The target was a carrier domain-containing protein from Streptomycetaceae.

Target sequence: MTEDEIRAAVREVALEILELEPEELADEADLEDLGGDSIMRLELVSALQQRLGVRYTVDDEVRINSVKSAVEITQNVLAS

Starting antibody Fv: VH: EVQLVESGGGLVQPGGSLRLSCAASGFTLSSYGVHWVRQAPGKGLEWVGWIYARNGRTDYADSVKGRFTISADTSKNTAYLQMNSLRAEDTAVYYCARDHLISSYWGQGTLVTVSS VL: DIQMTQSPSSLSASVGDRVTITCRASQDISIFLAWYQQKPGKAPKLLIYSTSRLQSGVPSRFSGSGSGTDFTLTISSLQPEDFATYYCQQQRDLGWTFGQGTKVEIK

Co-folded model of the target and the binder:
Amino acid sequence: MTEDEIRAAVREVALEILELEPEELADEADLEDLGGDSIMRLELVSALQQRLGVRYTVDDEVRINSVKSAVEITQNVLAS
Amino acid sequence: EVQLVESGGGLVQPGGSLRLSCAASGFTLSSYGVHWVRQAPGKGLEWVGWIYARNGRTDYADSVKGRFTISADTSKNTAYLQMNSLRAEDTAVYYCARDHLISSYWGQGTLVTVSS
Amino acid sequence: DIQMTQSPSSLSASVGDRVTITCRASQDISIFLAWYQQKPGKAPKLLIYSTSRLQSGVPSRFSGSGSGTDFTLTISSLQPEDFATYYCQQQRDLGWTFGQGTKVEIK
């Protein structure tokens, strides 16, 4: 998958979970600052695993805190 | 509107083959995981397998591994379940479903009857 | 494989009753548990995801709770349209596993 395809998938899932409009979700923004909590982070990780067919490690899961970090971590998972 | 429509079910003899189709509309099939789930008459739901068409990855339940193959034609926005070496216990309504968590989309199912 | 066990297998209830269905996983699945409703001749319908999150359009009389291995679906005041079979499903793995189902029948 290209970075743009990964970003599009991550953004779609995050917008649904956080119930945001596209313009409210900056890729660099910390999801907790956008109204996300620790439960929503778990939901995001699970949704991305199902959406992309990937498996994150526990370390990966704790590092996902923005669209940007989710994209970067997903790229690393798909490269291995 | 997101829709999944299964087709291709019917009556087939033990040892026979059948190919089911899952036509997707309202979304790009290669952007999502697609699952097959079956339900024998009067029984519960049993996961059959999944495909991620973008990278061609598949996985299967042990009960069908080696006999069933999931594939996709992204130009037709359609997934397929090829069923070979069919047995009476494969008799079921077969559903295709798009990945869930936030939203869940299931077809209405297609009946496969494996009987002499 | 993660095995899911529902209890009870069936129950009889009246309109207005509080109904409780439990689901137990063979190993820790965190919060990754969904509940489905299925009526005869229809595909399953998602009610609850992530243990306690109501799907859009699902009435607030449905609620879910639990974590780890023990989960509960509650219908606070049963309505005529709620007579159906209910399934739990684990979302921890990419390969899905369902409970055997709980049939809720009119008393």

Binding was never measured, and every structure and outcome described here came from a computational prediction.

## Design 1: H:Tyr52

Glutamate in place of H:Tyr52 made the modelled interaction much weaker than in the starting antibody, the first reference. (H: and L: mark the sequentially numbered heavy and light chains; unprefixed residues are the target's.) The tyrosine had lain against Gln50, Leu52 and Gly53 and hydrogen-bonded to the Gln50 backbone. The variant could not be placed reliably, perhaps because glutamate offers neither a ring nor a hydrogen-bond donor.

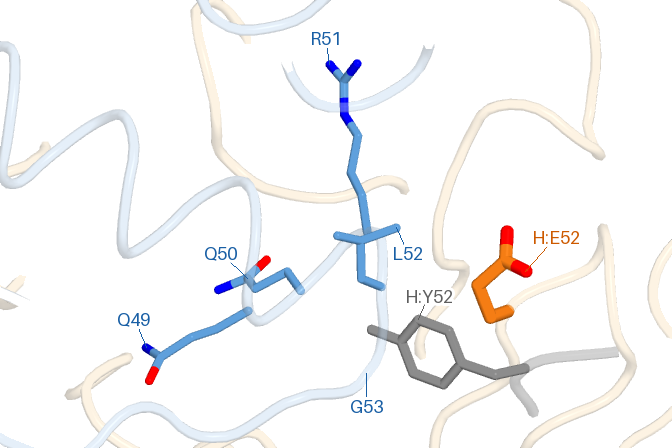
Glutamate (orange) in place of H:Tyr52 (gray), with target residues Gln49 to Gly53 (blue). Throughout, dashed lines are the polar contacts of just the one model drawn; the discussion ignores those that don't recur across predictions.

## Design 2: H:Ser31, H:Leu101, L:Asp93

Tryptophan in place of H:Ser31, threonine in place of H:Leu101 and glutamine in place of L:Asp93 were together disfavored by the calculation. The serine backbone had bonded to Arg51, the leucine had touched Glu43 and Ala47, and the aspartate had engaged Gln50 and formed a salt bridge with Arg55. The new pose was uncertain, and no single change could be blamed.

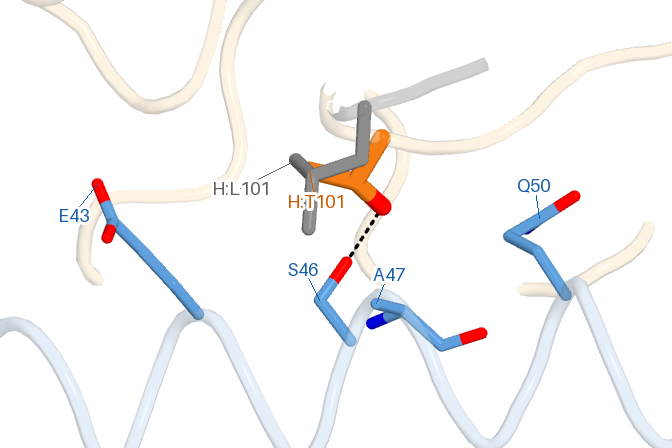
Threonine in place of H:Leu101, with Glu43, Ser46, Ala47 and Gln50.

## Design 3: H:Gly33

Alanine in place of H:Gly33 had a negative predicted effect. The glycine had only grazed Gln50 and Arg51. There may have been little room for a methyl group, although no dependable pose emerged to confirm this.

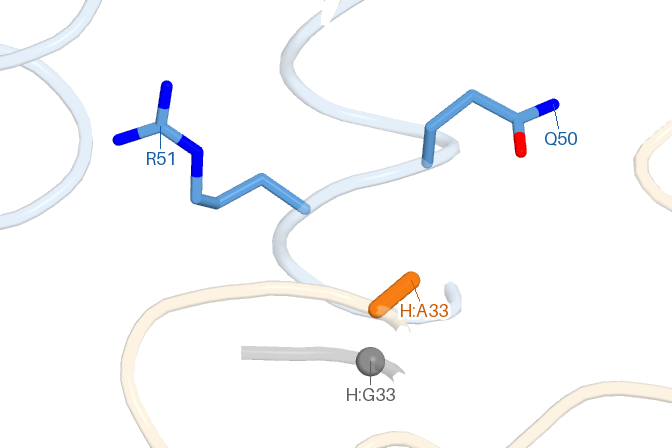
Alanine in place of H:Gly33, with Gln50 and Arg51.

## Design 4: L:Ser30, L:Phe32

Arginine in place of L:Ser30 and tyrosine in place of L:Phe32 left the modelled interaction about the same, and neither was kept. The serine had skimmed Leu42, whereas arginine formed a salt bridge with Glu61. Tyrosine covered Leu42 and Ser46 as phenylalanine had. Losses elsewhere, including the salt bridge from H:Arg54 to Glu5, may have offset the gain.

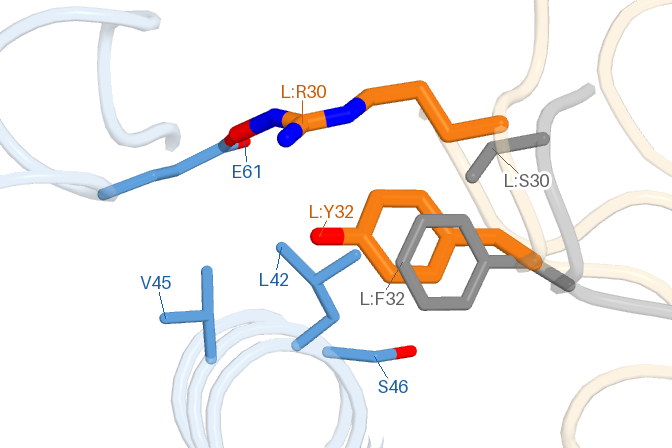
Arginine in place of L:Ser30 and tyrosine in place of L:Phe32, with Leu42, Ser46 and Glu61.

## Design 5: L:Ser50

The calculation strongly disfavored glycine in place of L:Ser50. The serine had rested against Glu43 and hydrogen-bonded to it. Losing the hydroxyl, or loosening the loop, could explain why the variant found no convincing pose.

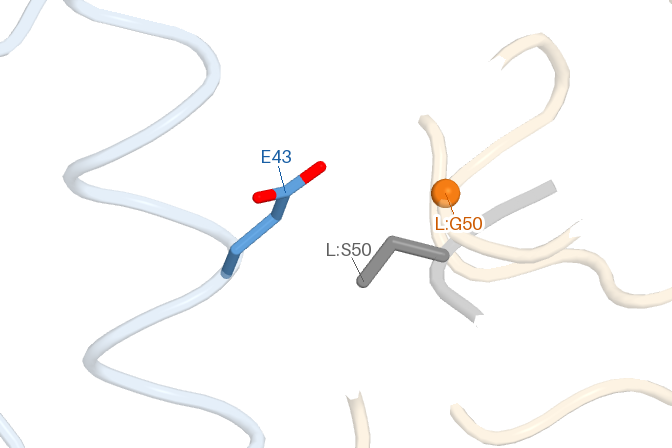
Glycine in place of L:Ser50, with Glu43.

## Design 6: H:Tyr32, H:Tyr52, L:Ser50

With tryptophan in place of H:Tyr32, threonine in place of H:Tyr52 and lysine in place of L:Ser50, the modelled interaction became much weaker. The original residues had made hydrogen bonds to Glu12, the Gln50 backbone and Glu43, respectively. Their replacements could not be located with confidence.

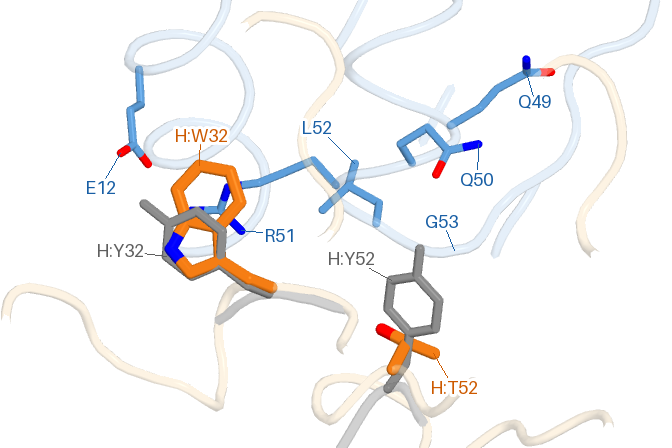
Tryptophan in place of H:Tyr32 and threonine in place of H:Tyr52, overlaid on the reference pose, with Glu12 and Gln49 to Gly53.

## Design 7: H:Ser31, H:His100, L:Arg92

Aspartate in place of each of H:Ser31, H:His100 and L:Arg92 had a positive predicted effect, and this design became the reference. The histidine had made no lasting contact, but H:Asp100 settled against Gln50 and Arg51, whose positive charge plausibly suited it. Elsewhere H:Ile102 reached Val13, and L:Arg53 engaged Glu19 and the Ile17 backbone. The other two changes gave up a backbone bond to Arg51 and a salt bridge with Glu61. Only the combination could be credited.

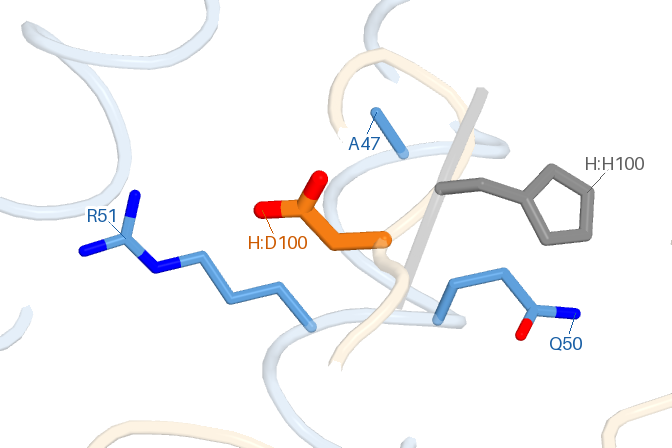
Aspartate in place of H:His100, with Ala47, Gln50 and Arg51.

## Design 8: H:Tyr52, H:Asp99, L:Asp92

Glutamine in place of H:Tyr52, isoleucine in place of H:Asp99 and tyrosine in place of L:Asp92 were heavily disfavored by the calculation. The aspartates had merely brushed Gln50 and Arg55, so the lost ring was the likeliest cause, though the pose was too uncertain to tell.

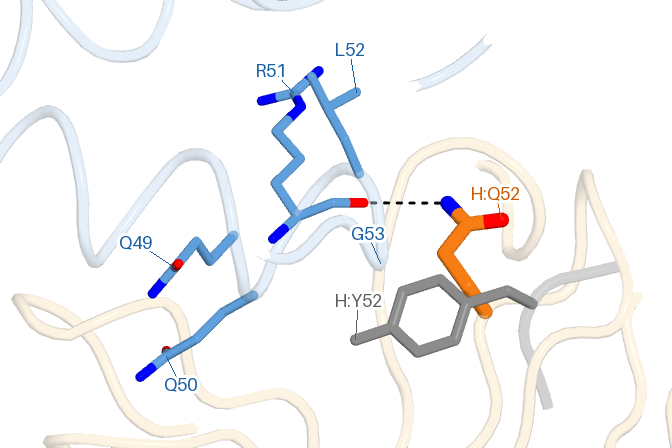
Glutamine in place of H:Tyr52, with Gln49 to Gly53.

## Design 9: L:Trp96

The predicted effect of phenylalanine in place of L:Trp96 was strongly negative. Phenylalanine still touched Gln50 but, lacking the indole NH, could not hydrogen-bond to it. The backbone bond from L:Asp93 to Gln50 also disappeared. An aromatic ring alone was apparently insufficient.

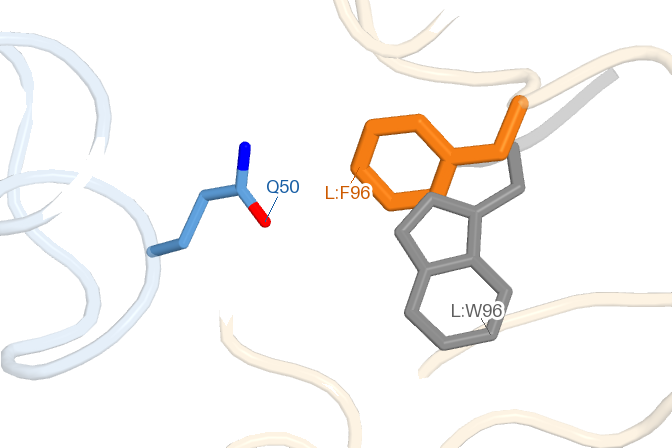
Phenylalanine in place of L:Trp96, with Gln50.

## Design 10: H:Leu101, L:Ser50, L:Asp93

Isoleucine in place of H:Leu101, methionine in place of L:Ser50 and glutamate in place of L:Asp93 greatly weakened the modelled interaction. The leucine had fitted against Glu43, Ser46 and Ala47, while the others had bonded to Glu43 and Gln50. Altered branching or added bulk may have spoiled the fit along this helix, but no trustworthy pose was obtained.

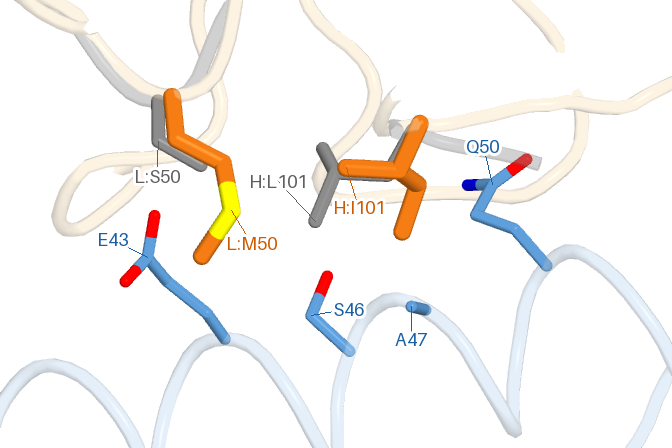
Isoleucine in place of H:Leu101 and methionine in place of L:Ser50, overlaid on the reference pose, with Glu43, Ser46 and Ala47.

## Design 11: H:Tyr32, H:Tyr52

Methionine in place of H:Tyr32 and aspartate in place of H:Tyr52 had a large negative predicted effect. Both tyrosines had supplied packing and hydrogen bonds along the stretch from Gln50 to Gly53. Neither replacement has a ring or a hydroxyl, and the antibody's placement became doubtful.

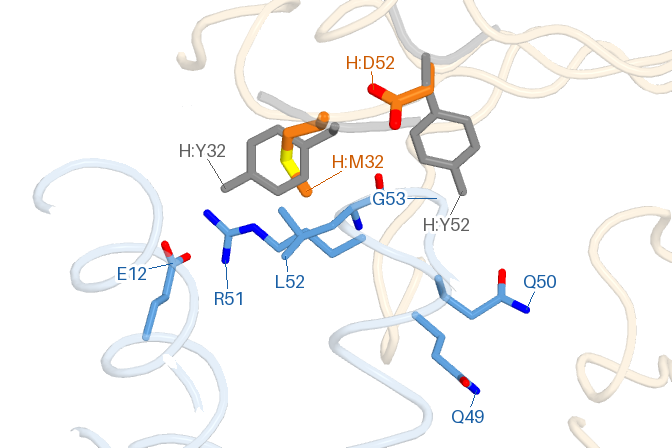
Methionine in place of H:Tyr32 and aspartate in place of H:Tyr52, overlaid on the reference pose, with Glu12 and Gln49 to Gly53.

## Design 12: H:Asp99, L:Phe32

Leucine in place of H:Asp99 and isoleucine in place of L:Phe32 were roughly neutral in the calculation, so the reference stood. Leucine, like aspartate, scarcely met Gln50, and isoleucine kept Ser46 but lost Leu42. Gln50 traded a backbone bond from L:Asp93 for one from H:Leu101. Neither original side chain appeared essential.

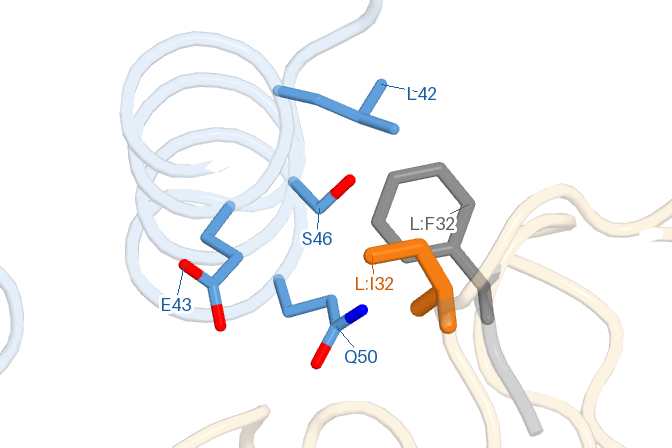
Isoleucine in place of L:Phe32, with Leu42, Glu43, Ser46 and Gln50.

## Design 13: H:Asp100, L:Phe32

With tyrosine in place of H:Asp100 and threonine in place of L:Phe32, the modelled interaction got stronger, and both changes entered the reference. Tyrosine kept the contacts with Gln50 and Arg51, while threonine lost Leu42 and hardly reached Ser46. Hydrogen bonds returned from the H:Asp31 backbone to Arg51 and from H:Tyr32 to Glu12. The broad ring may have seated the heavy chain better, but it was not tested alone.

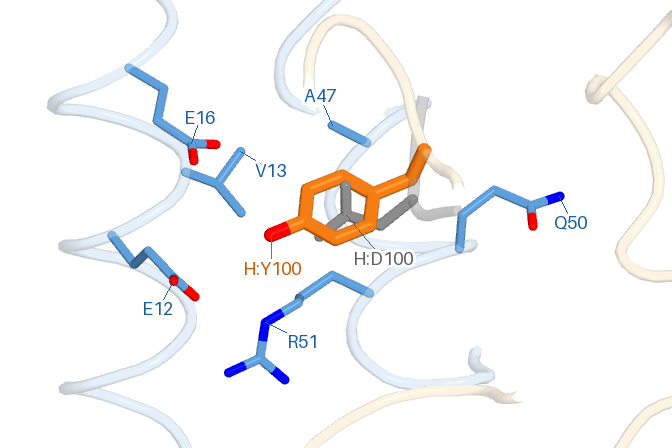
Tyrosine in place of H:Asp100, with Val13, Glu16, Gln50 and Arg51.

## Design 14: H:Tyr52, H:Asn55

Lysine in place of H:Tyr52 and tyrosine in place of H:Asn55 were strongly disfavored by the calculation. The asparagine had had no stable target partner, and a ring there evidently did not make up for the one removed from Gln50, Leu52 and Gly53. The new arrangement remained unresolved.

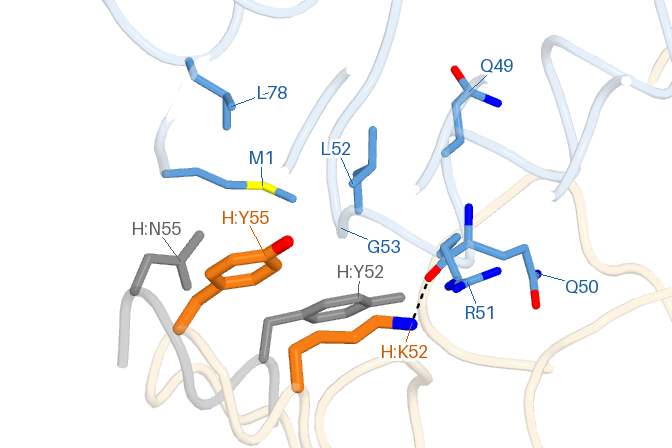
Lysine in place of H:Tyr52 and tyrosine in place of H:Asn55, with Met1, Gln49 to Gly53 and Leu78.

## Design 15: H:Gly33, H:Arg54, L:Trp96

Glutamine in place of H:Gly33, proline in place of H:Arg54 and alanine in place of L:Trp96 made the modelled interaction far weaker. The changes added bulk near Arg51 and removed the side chains that had bonded to Glu5 and Gln50. Any of them could have contributed, and the pose was unreliable.

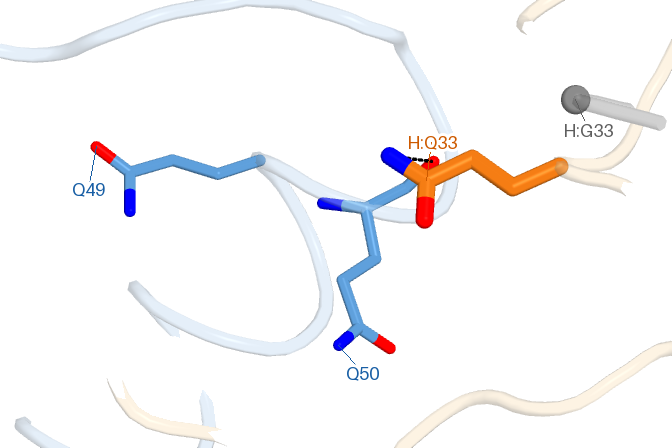
Glutamine in place of H:Gly33, with Gln49 and Gln50.

## Design 16: H:Tyr52, H:Tyr100

For methionine in place of H:Tyr52 and aspartate in place of H:Tyr100, the predicted effect was sharply negative. Methionine retained Leu52 but lost Gln50 and Gly53, along with the hydrogen bond. Aspartate still met Gln50 and Arg51, suggesting that methionine accounted for more of the loss.

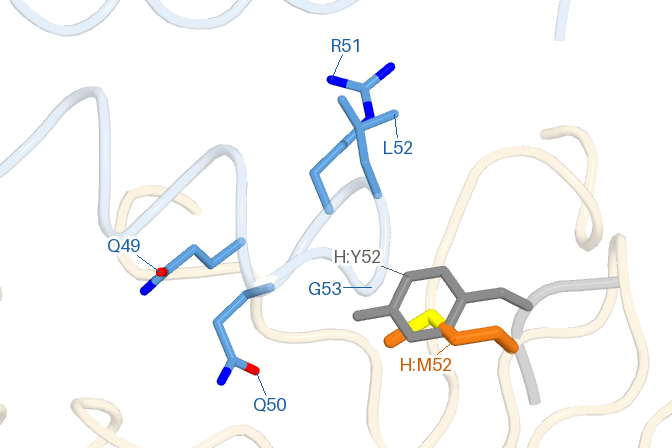
Methionine in place of H:Tyr52, with Gln49 to Gly53.

## Design 17: H:Arg54, L:Trp96

Lysine in place of H:Arg54 and arginine in place of L:Trp96 left the modelled interaction much weaker. Lysine preserved the Met1 contact and the Glu5 salt bridge. The new arginine made only glancing contact with Gln50, which also lost backbone bonds from L:Gln91 and L:Asp93. Despite some new hydrogen bonds, the missing tryptophan probably dominated.

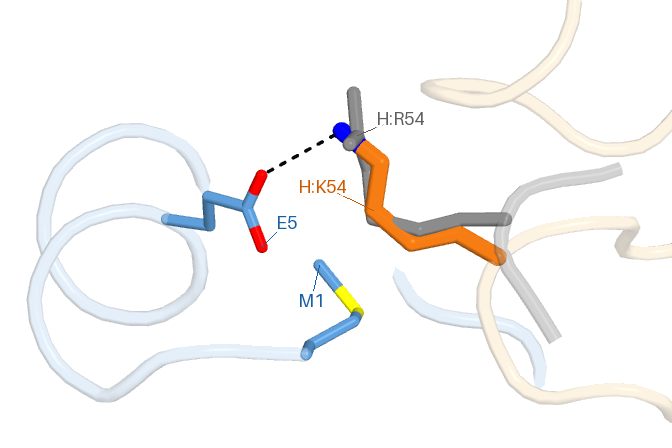
Lysine in place of H:Arg54, with Met1 and Glu5.

## Design 18: H:Arg54

Tyrosine in place of H:Arg54 was favored by the calculation and was kept. It gave up the Glu5 salt bridge but stayed against Met1, reached Leu78 and hydrogen-bonded to the Leu52 backbone. A ring against two nonpolar residues, anchored by a hydrogen bond, seemed to be worth more than the charge pair.

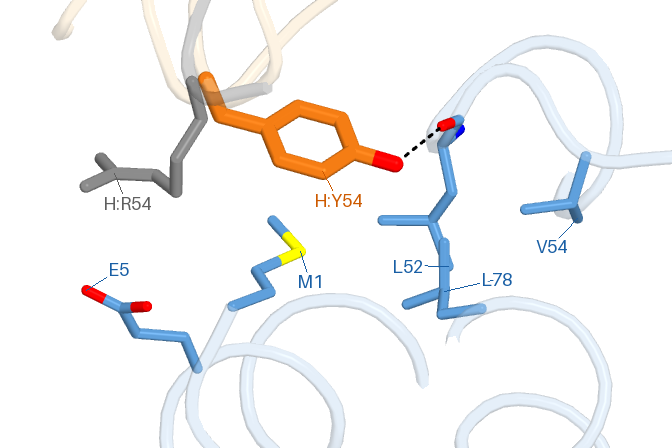
Tyrosine in place of H:Arg54, with Met1, Glu5, Leu52 and Leu78.

## What the predictions favored

Design 18 was the best overall, with a far stronger modelled interaction than the starting antibody. It carried H:Asp31, H:Tyr54, H:Tyr100, L:Thr32 and L:Asp92.

Final sequence: VH: EVQLVESGGGLVQPGGSLRLSCAASGFTLSDYGVHWVRQAPGKGLEWVGWIYAYNGRTDYADSVKGRFTISADTSKNTAYLQMNSLRAEDTAVYYCARDYLISSYWGQGTLVTVSS VL: DIQMTQSPSSLSASVGDRVTITCRASQDISITLAWYQQKPGKAPKLLIYSTSRLQSGVPSRFSGSGSGTDFTLTISSLQPEDFATYYCQQQDDLGWTFGQGTKVEIK

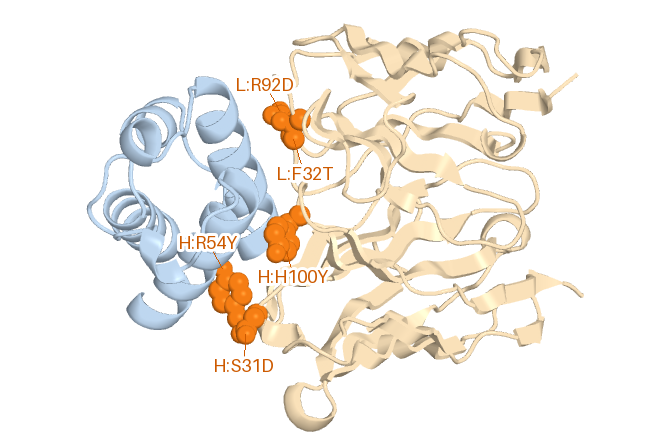
The final complex, with the target pale blue, the antibody pale orange and the changed side chains as orange spheres.

The predictions favored surrounding the target's Gln50 to Gly53 with aromatic side chains that also form hydrogen bonds. Single changes supported this for H:Tyr52, H:Tyr54 and L:Trp96. H:Tyr32 and H:Tyr100 fitted the pattern, lying against Arg51 while bonding to Glu12 and Glu16, respectively. Along the helices, the preferred design kept the small polar L:Ser50 beside Glu43, and the aliphatic H:Leu101 and H:Ile102 against Ala47 and Ile17. L:Phe32 was more readily replaced.

The changes to avoid, according to the calculation, were removing the ring of H:Tyr52, replacing L:Trp96 even with phenylalanine, substituting L:Ser50 and enlarging H:Gly33. Salt bridges to Glu5, Arg55 and Glu61 appeared dispensable, whereas close packing and hydrogen bonding around Gln50 seemed to matter most.